# Mutating an antibody Fv against an Achromobacter GrlR family protein

The target was a GrlR family regulatory protein from Achromobacter.

Target sequence: MLNGLWHLVFQVPGDHGGGAVVIDGGKALGGDAACTYIGKITEQDGEVSGELAIRYVNRAFPPLIPQLPNYTVVVIGRLDGKSLKLVGTLPGVPGAPEISITGTKHTDL

Starting Fv, numbered sequentially along each chain: VH: QVQLQQSGAELVKPGASVKLSCKASGYTFTDYNMNWVRQRPEQGLEWIGWILPYNDNTQYNEKFKGKATLTTDTSSSTAYMQLSRLTSEDSAVYFCARSPTRYNGAYWGQGTLVTVSA VL: DIVMTQSPATLSVTPGDRVSLSCRASQSIFSYLHWYQQKSHESPRLLIKYATTLESGIPSRFSGSGSGSDFTLSINSVEPEDVGVYYCQNVNKYPLTFGAGTKLELK

Predicted structure:
């Protein structure tokens, strides 16, 4: 159910972006034009939690969170069928915006 | 060329409702937040809220909850704002505006004047 | 709510002057700040996005600096067409509040 290839839309109050992630057995690997995502995302009874290390790797494209080349996003939210609805926060980074994350499963594994 | 064309001026009585429109062209309507901003006479700008037509998500300034309702019609690429229970304090110019992103710029409609007069 | 404080309220200038307009946020907003220009009887126009990024089509005499809570819009050689009101906007946390504006006028 959580395993699969997911298309993600990220929103902060002042911007939005997109990316893709594969989730398999709680491991999450993905990226967008600017950054890679590596981490863990798990589900229990529709409740989703996890964390992703975000690395800014392609300087031709501006990252969603300017001025942070690397950071960790802690996510919580819910899985409903082929839909994810998450909130991401940046622990230890005062003043960082919350990230609204919506996901649509593109493909099962 | 991106354009946001707003509906014409409104003259209404206190207690009435009005629905303002903002027709978008020149870009993919569903990809960007549409903001609404109020400017009362001789005053600055007040953010009312935004709607993302892709999924109809909204965010409202708490000050305007119950006053403003944001909707879209994706088939006509049109955003709407309904203002309810109007008072003289609601007399203003109302702008729609497409938010900038890291990659793309911002665009503003020409504004719609709403006058609430007894 | 995050309060955006702009100063000065009015700035009287001569063409060719270098000017700086201040915007202070009541708490850190990172670089999530936009600057707008509004000329008389016109809609606002985005000048600077994300504190420092010049919007396409905006003259290079405009620049933005700062992060966190203190931000500056600079015009390195004012032209008569720059008359208007300049607003900063917090785009870090809801509500997305604007400053009260700085009116730039010719002496």
């Amino acid at each position: 159910m959580l395993n699969g290839l997911w298309h993600l839309v990220f929103q902060v109050p002042g911007d939005h972006g997109g990316g893709a992630v594969v989730i398999d057995g709680g491991k999450a690997l993905g990226g967008d034009a600017a950054c890679t995502y590596i981490g863990k995302i798990t589900e229990q009874d529709g409740e989703v939690s996890g964390e992703l290390a975000i690395r800014y790797v392609n300087r031709a494209f501006p990252p969603l969170i300017p001025q942070l080349p690397n950071y960790t996003v802690v996510v919580i939210g819910r899985l409903d069928g082929k839909s994810l609805k998450l909130v991401g926060t940046l622990p230890g980074v005062p003043g960082a915006p919350e990230i609204s994350i919506t996901g649509t499963k593109h493909t099962d594994l | 060329q991106v354009q946001l064309q707003q509906s014409g001026a409104e003259l209404v009585k206190p207690g009435a409702s009005v629905k303002l429109s903002c027709k978008a062209s020149g870009y993919t309507f569903t990809d960007y937040n549409m903001n609404w901003v109020r400017q009362r006479p001789e005053q600055g700008l007040e953010w009312i809220g935004w709607i993302l037509p892709y999924n109809d998500n909204t965010q409202y300034n708490e000050k305007f909850k119950g006053k403003a309702t944001l909707t879209t019609d994706t088939s006509s690429s049109t955003a709407y704002m309904q203002l309810s229970r109007l008072t003289s304090e609601d007399s203003a110019v109302y702008f729609c505006a497409r938010s900038p992103t890291r990659y793309n710029g911002a665009y503003w409609g020409q504004g719609t004047l709403v006058t609430v007069s007894a | 709510d995050i309060v955006m404080t702009q100063s000065p309220a009015t700035l009287s200038v001569t063409p060719g002057d270098r000017v700086s307009l201040s915007c202070r946020a009541s708490q850190s907003i990172f670089s999530y700040l936009h600057w707008y220009q509004q000329k008389s009887h016109e809609s606002p126009r985005l000048l600077i996005k994300y504190a420092t990024t010049l919007e396409s089509g905006i003259p290079s005499r405009f620049s933005g600096s700062g992060s966190g809570s203190d931000f500056t819009l600079s015009i390195n050689s004012v032209e008569p067409e720059d008359v208007g009101v300049y607003y900063c906007q917090n785009v870090n946390k809801y509500p997305l509040t604007f400053g009260a504006g700085t009116k730039l006028e010719l002496k």

All structures and effects on binding described here were computed by a prediction model, not measured in a laboratory.

## The CDR1 loops and light-chain CDR3

The first candidate combined heavy-chain Asn33Ser + light-chain Ser31Thr. Asn33 had grazed target Gln11, and Ser31 had hydrogen-bonded to target Gln67. The modelled interface deteriorated sharply. No reliable placement of the antibody emerged, and neither mutation could be singled out.

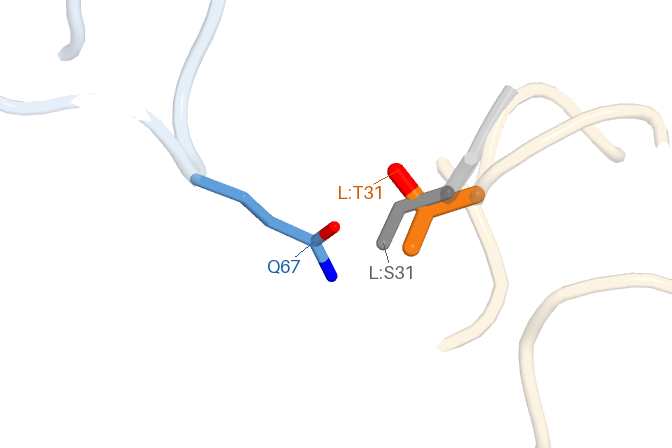
Light-chain Ser31Thr beside target Gln67, with the old side chain gray, the new one orange and target residues blue. Each close-up shows one of several predicted models, with close polar atoms joined by dashes; a bond that most other predictions lack is treated as absent in the text.

Light-chain Tyr32Met + Val91Tyr came next. Tyr32 had lain against target Val12, Pro66 and Pro97 and hydrogen-bonded to the Leu64 backbone, while Val91 had met target Gly14 through packing and a backbone hydrogen bond. This candidate came out ahead in the prediction and became the current lead. Met32 kept only Pro97, Tyr91 covered target Pro13 and Gly14, and light-chain Tyr50 shifted from target Gly14 and Asp15 to Pro66 and Gln67. Moving aromatic bulk from position 32 to 91 may have suited the exposed proline and glycine.

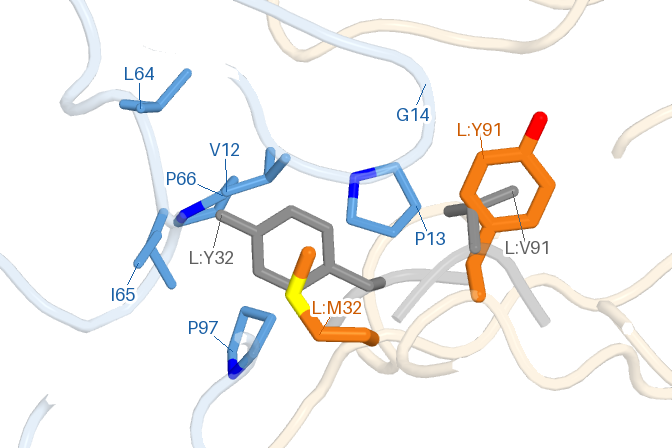
Light-chain Tyr32Met + Val91Tyr with target Val12 to Gly14, Leu64 to Pro66, and Pro97.

Light-chain Ser31Asp + Thr52Ser altered two neighbors of target Gln67, which Ser31 now only brushed and Thr52 hydrogen-bonded. The predicted effect was strongly negative, and the binding mode became uncertain. The added charge or the lost methyl group could have been responsible.

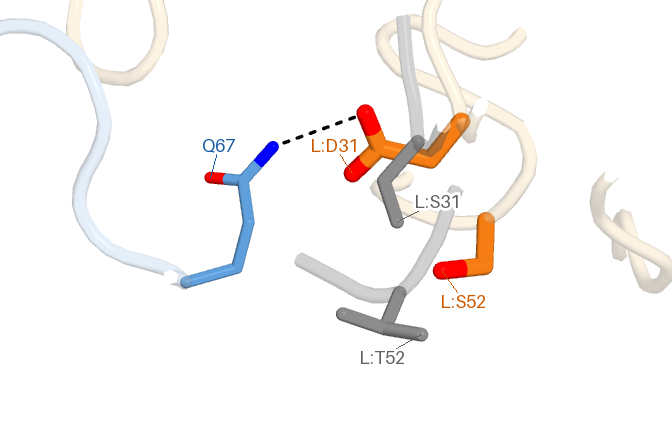
Light-chain Ser31Asp + Thr52Ser around target Gln67.

## Around the target's Pro13 to Asp15 segment

Heavy-chain Thr101Val replaced a CDR3 residue that had rested against target Asp15. Predicted affinity decreased. Val101 made only slight contact, and heavy-chain Arg102 lost its packing against Asp15, although light-chain Tyr50 gained a hydrogen bond there. Valine resembles threonine in shape, so the hydroxyl probably mattered beside this charged residue.

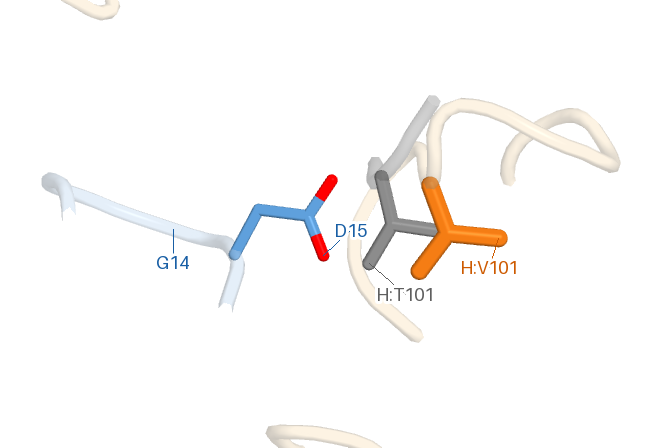
Heavy-chain Thr101Val near target Gly14 and Asp15.

In light-chain Tyr50Leu + Tyr91Phe, the first tyrosine had contacted target Pro66 and Gln67, and the second Pro13 and Gly14. The candidate was a much poorer predicted binder. Without a dependable model of the complex, the loss of one ring could not be separated from the loss of the hydroxyls.

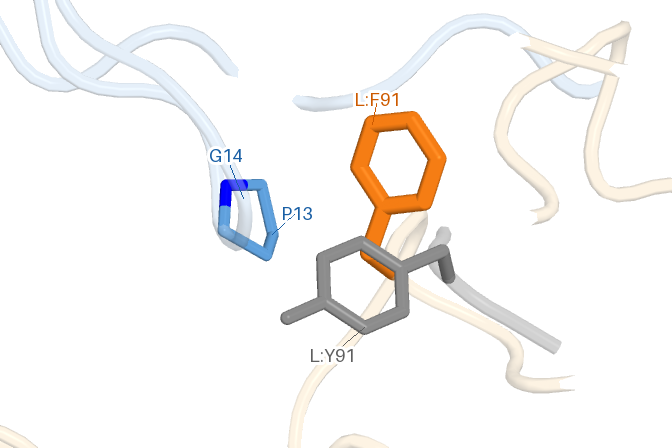
Light-chain Tyr91Phe beside target Pro13 and Gly14.

## The target's Pro62 to Leu68 loop

Light-chain Ser31Thr + Tyr50Ile changed the serine that skimmed target Gln67 and the tyrosine that lay on Pro66 and made a backbone hydrogen bond with Gln67. It came out behind in the prediction. Thr31 packed and hydrogen-bonded with Gln67, but Ile50 kept only Pro66, and light-chain Phe30 lost target Ile65. A branched side chain may have supported this loop less well than a flat ring.

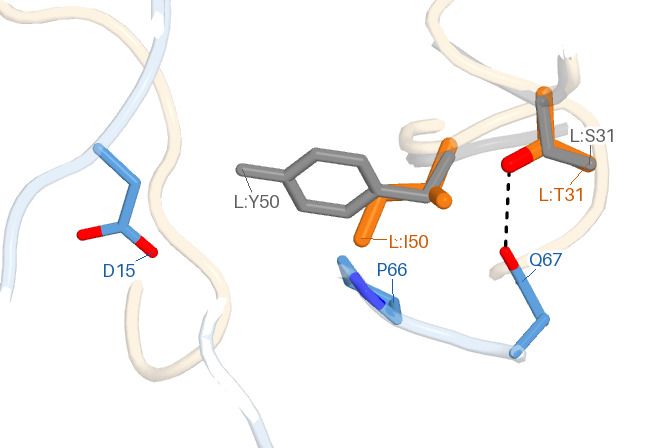
Light-chain Ser31Thr + Tyr50Ile with target Asp15, Pro66 and Gln67.

Light-chain Phe30Ser + Tyr91Asn exchanged two aromatics: Phe30 had nestled among target Ile65, Leu68 and Val93, and Tyr91 had covered Pro13 and Gly14. Predicted affinity fell steeply, and the model found no convincing arrangement. Small polar residues presumably could not replace so much nonpolar surface.

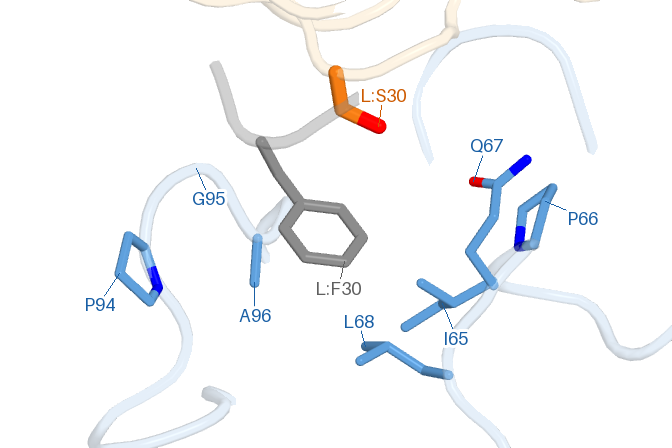
Light-chain Phe30Ser near target Ile65 to Leu68 and Pro94 to Ala96.

Light-chain Phe30Leu + Ser31Leu put leucine both at that hydrophobic patch and at the light contact with target Gln67. The modelled interface deteriorated greatly. Leu30 reached only target Gly95, and although Leu31 lay against Gln67, light-chain Tyr50 and Thr52 lost their hydrogen bonds to it. Hydrophobicity without the right shape was apparently insufficient.

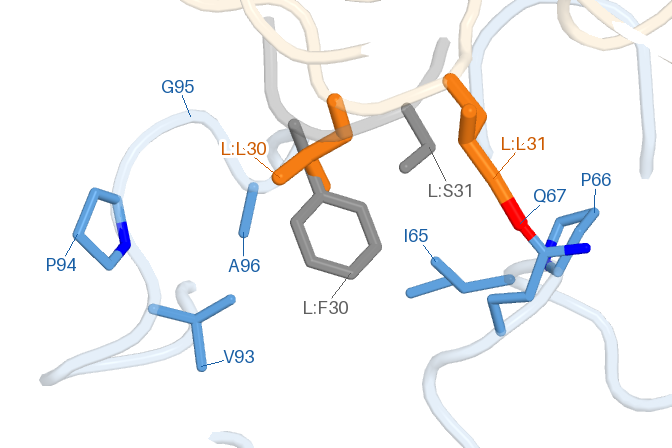
Light-chain Phe30Leu + Ser31Leu with target Ile65 to Gln67 and Val93 to Ala96.

Heavy-chain Arg102Thr changed a CDR3 residue that had formed a salt bridge with target Asp15, hydrogen-bonded to the His16 and Pro62 backbones, and leaned on Pro62 and Leu64. The predicted effect was large and negative. Thr102 retained only Pro62, and new heavy-chain contacts with target Gln11, Gly14 and His16 did not compensate. Threonine likely lacked the reach and charge to link the two target segments.

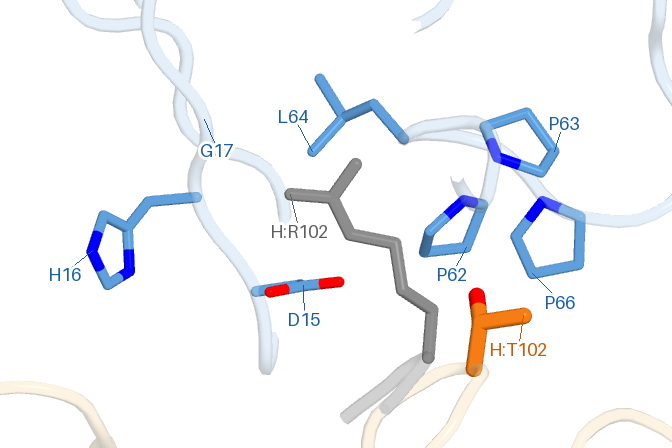
Heavy-chain Arg102Thr among target Asp15 to Gly17, Pro62 to Leu64, and Pro66.

Light-chain Tyr50Asp + Thr52Asn replaced two CDR2 residues that had hydrogen-bonded with target Gln67. The result was a poorer predicted binder. Asp50 still touched target Pro66, but Asn52 found no lasting partner, and light-chain Tyr91 lost target Pro13. Polarity alone did not seem to preserve the geometry around Gln67.

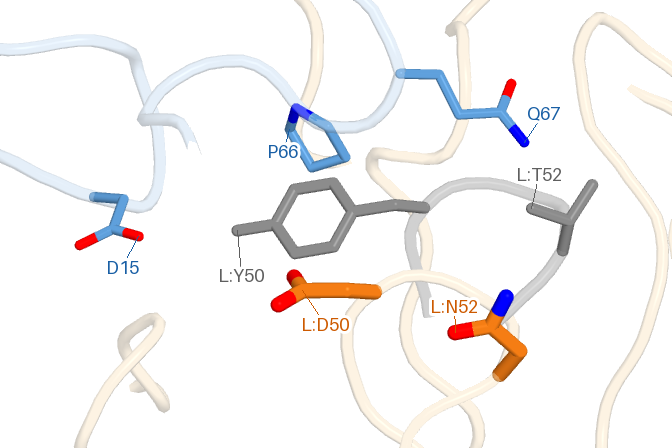
Light-chain Tyr50Asp + Thr52Asn with target Asp15, Pro66 and Gln67.

## The target's prolines and the residues facing them

Light-chain Asn92Val + Tyr94Phe followed. Asn92 had hydrogen-bonded to the backbone of target Gly95 and touched Pro97, while Tyr94 had rested on target Pro13. This candidate came out far behind in the prediction, with no trustworthy docking. Either valine's branching or the missing tyrosine hydroxyl might have been the cause.

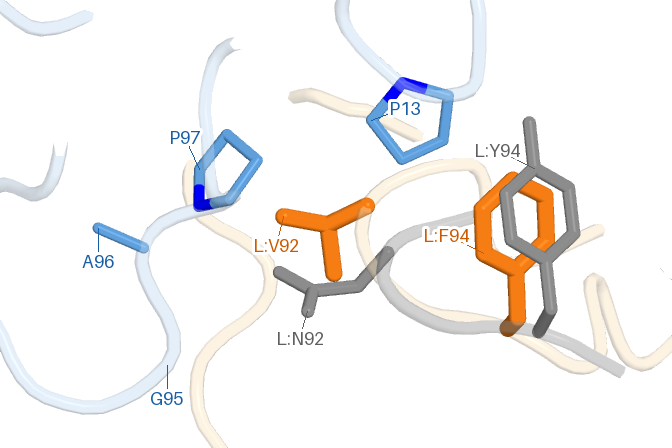
Light-chain Asn92Val + Tyr94Phe with target Pro13 and Gly95 to Pro97.

Light-chain Ser31Thr was then tested alone, at the serine's faint contact with target Gln67. Predicted affinity increased, making this the current lead. Thr31 packed against Gln67 and hydrogen-bonded to the target Pro66 backbone, suggesting that a methyl group added contact while the hydroxyl stayed useful. The result implicated Tyr50Ile in the earlier setback and, less directly because the background differed, heavy-chain Asn33Ser.

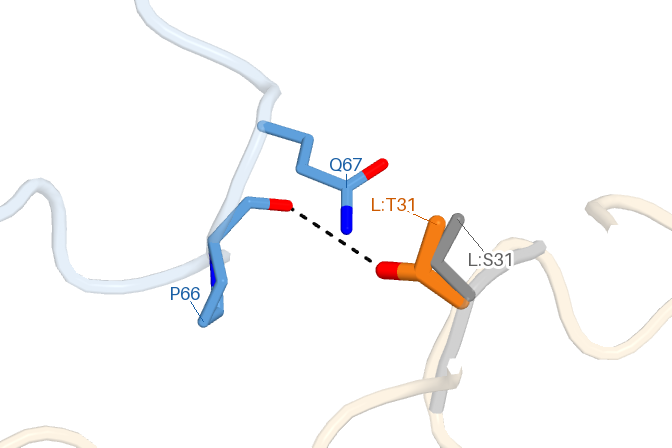
Light-chain Ser31Thr beside target Pro66 and Gln67.

Heavy-chain Tyr103Arg + light-chain Asn92Ala changed a tyrosine lying on target Pro62 and the asparagine facing target Gly95 and Pro97. The modelled interface improved greatly, and the candidate became the current lead. Arg103 kept Pro62, while Ala92 gave up the hydrogen bond and only grazed the target. Heavy-chain Ser99 gained target Gly14, and light-chain Phe30 gained target Gly95. The smaller alanine may have allowed closer seating, but neither mutation was tested alone.

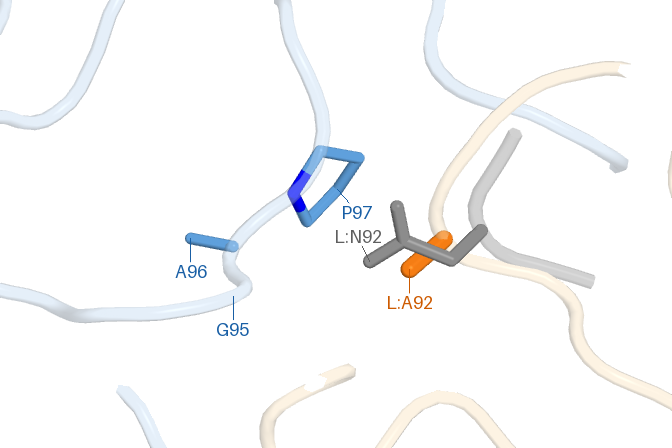
Light-chain Asn92Ala beside target Gly95, Ala96 and Pro97.

Heavy-chain Arg103Leu + light-chain Thr31His altered residues resting on target Pro62 and Gln67, respectively. Predicted affinity decreased markedly. Both contacts survived, and His31 even hydrogen-bonded to Gln67, so the contacts did not explain the loss.

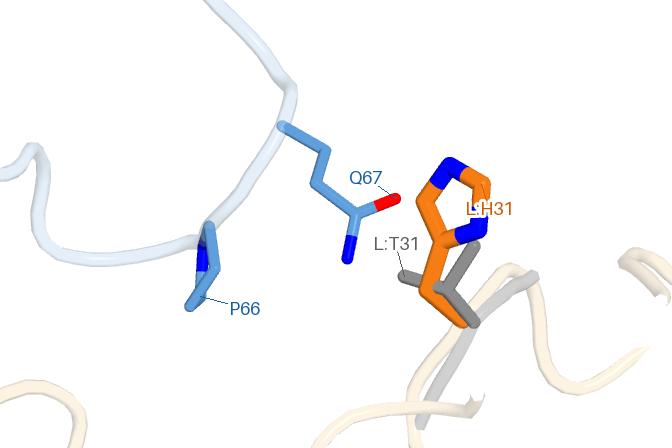
Light-chain Thr31His beside target Pro66 and Gln67.

Heavy-chain Arg103Asn + light-chain Tyr50Leu changed the partners of target Pro62 and of Pro66 and Gln67. The candidate was a far poorer predicted binder. Both new residues made only marginal contact, and light-chain Phe30 lost target Ile65. The smaller side chains probably loosened the hold on this loop.

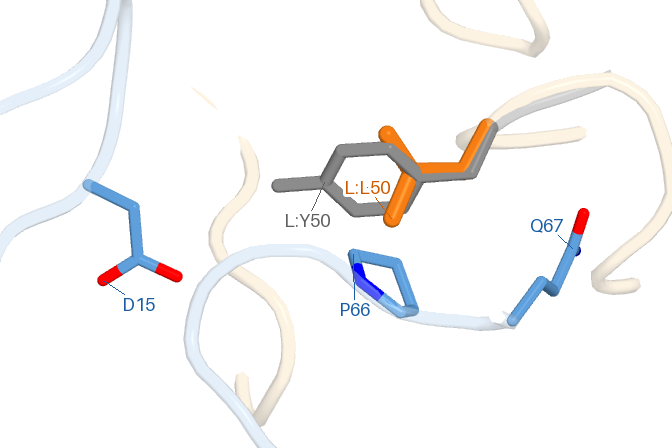
Light-chain Tyr50Leu with target Asp15, Pro66 and Gln67.

Heavy-chain Arg102Tyr replaced the arginine linking target Asp15 and His16 to Pro62 and Leu64. The predicted effect was strongly negative. Tyr102 lay against target Pro62, Pro63 and Pro66, but the salt bridge and hydrogen bonds vanished. Since threonine had also fared badly, arginine's charge and hydrogen bonding appeared more important than bulk.

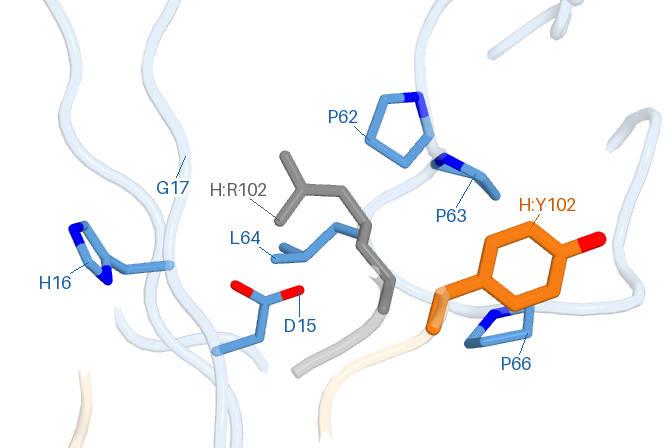
Heavy-chain Arg102Tyr among target Asp15 to Gly17, Pro62 to Leu64, and Pro66.

## The interface as a whole

The best design carried heavy-chain Tyr103Arg and light-chain Ser31Thr + Tyr32Met + Val91Tyr + Asn92Ala. It was a far better predicted binder than the start, with a confidently modelled interface.

Final sequence: VH: QVQLQQSGAELVKPGASVKLSCKASGYTFTDYNMNWVRQRPEQGLEWIGWILPYNDNTQYNEKFKGKATLTTDTSSSTAYMQLSRLTSEDSAVYFCARSPTRRNGAYWGQGTLVTVSA VL: DIVMTQSPATLSVTPGDRVSLSCRASQSIFTMLHWYQQKSHESPRLLIKYATTLESGIPSRFSGSGSGSDFTLSINSVEPEDVGVYYCQNYAKYPLTFGAGTKLELK

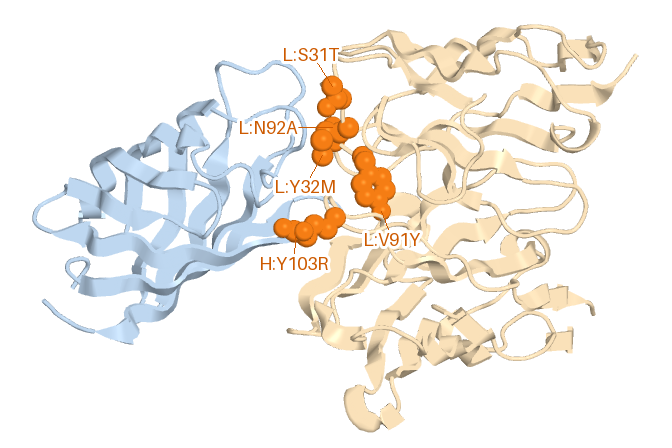
The final complex, with the target pale blue, the binder pale orange and side chains differing from the start as orange spheres.

In the heavy chain, the predictions favored Arg102 bridging target Asp15 and the Pro62 loop, with polar Thr101 beside it. In the light chain, they favored aromatics on the target's nonpolar surfaces: Phe30 at Ile65, Leu68 and Val93, Tyr50 at Pro66, and Tyr91 and Tyr94 at Pro13. Target Gln67 was best served by compact hydroxyl-bearing residues, light-chain Thr31 and Thr52. Light-chain Met32 and Tyr91 were favored as a pair, as were heavy-chain Arg103 and light-chain Ala92.

The predictions argued against replacing heavy-chain Arg102 or making Thr101 nonpolar. They also disfavored trading light-chain Phe30 or Tyr50 for nonaromatic residues and putting bulk or charge at light-chain position 31, although these light-chain warnings rested mostly on paired mutations.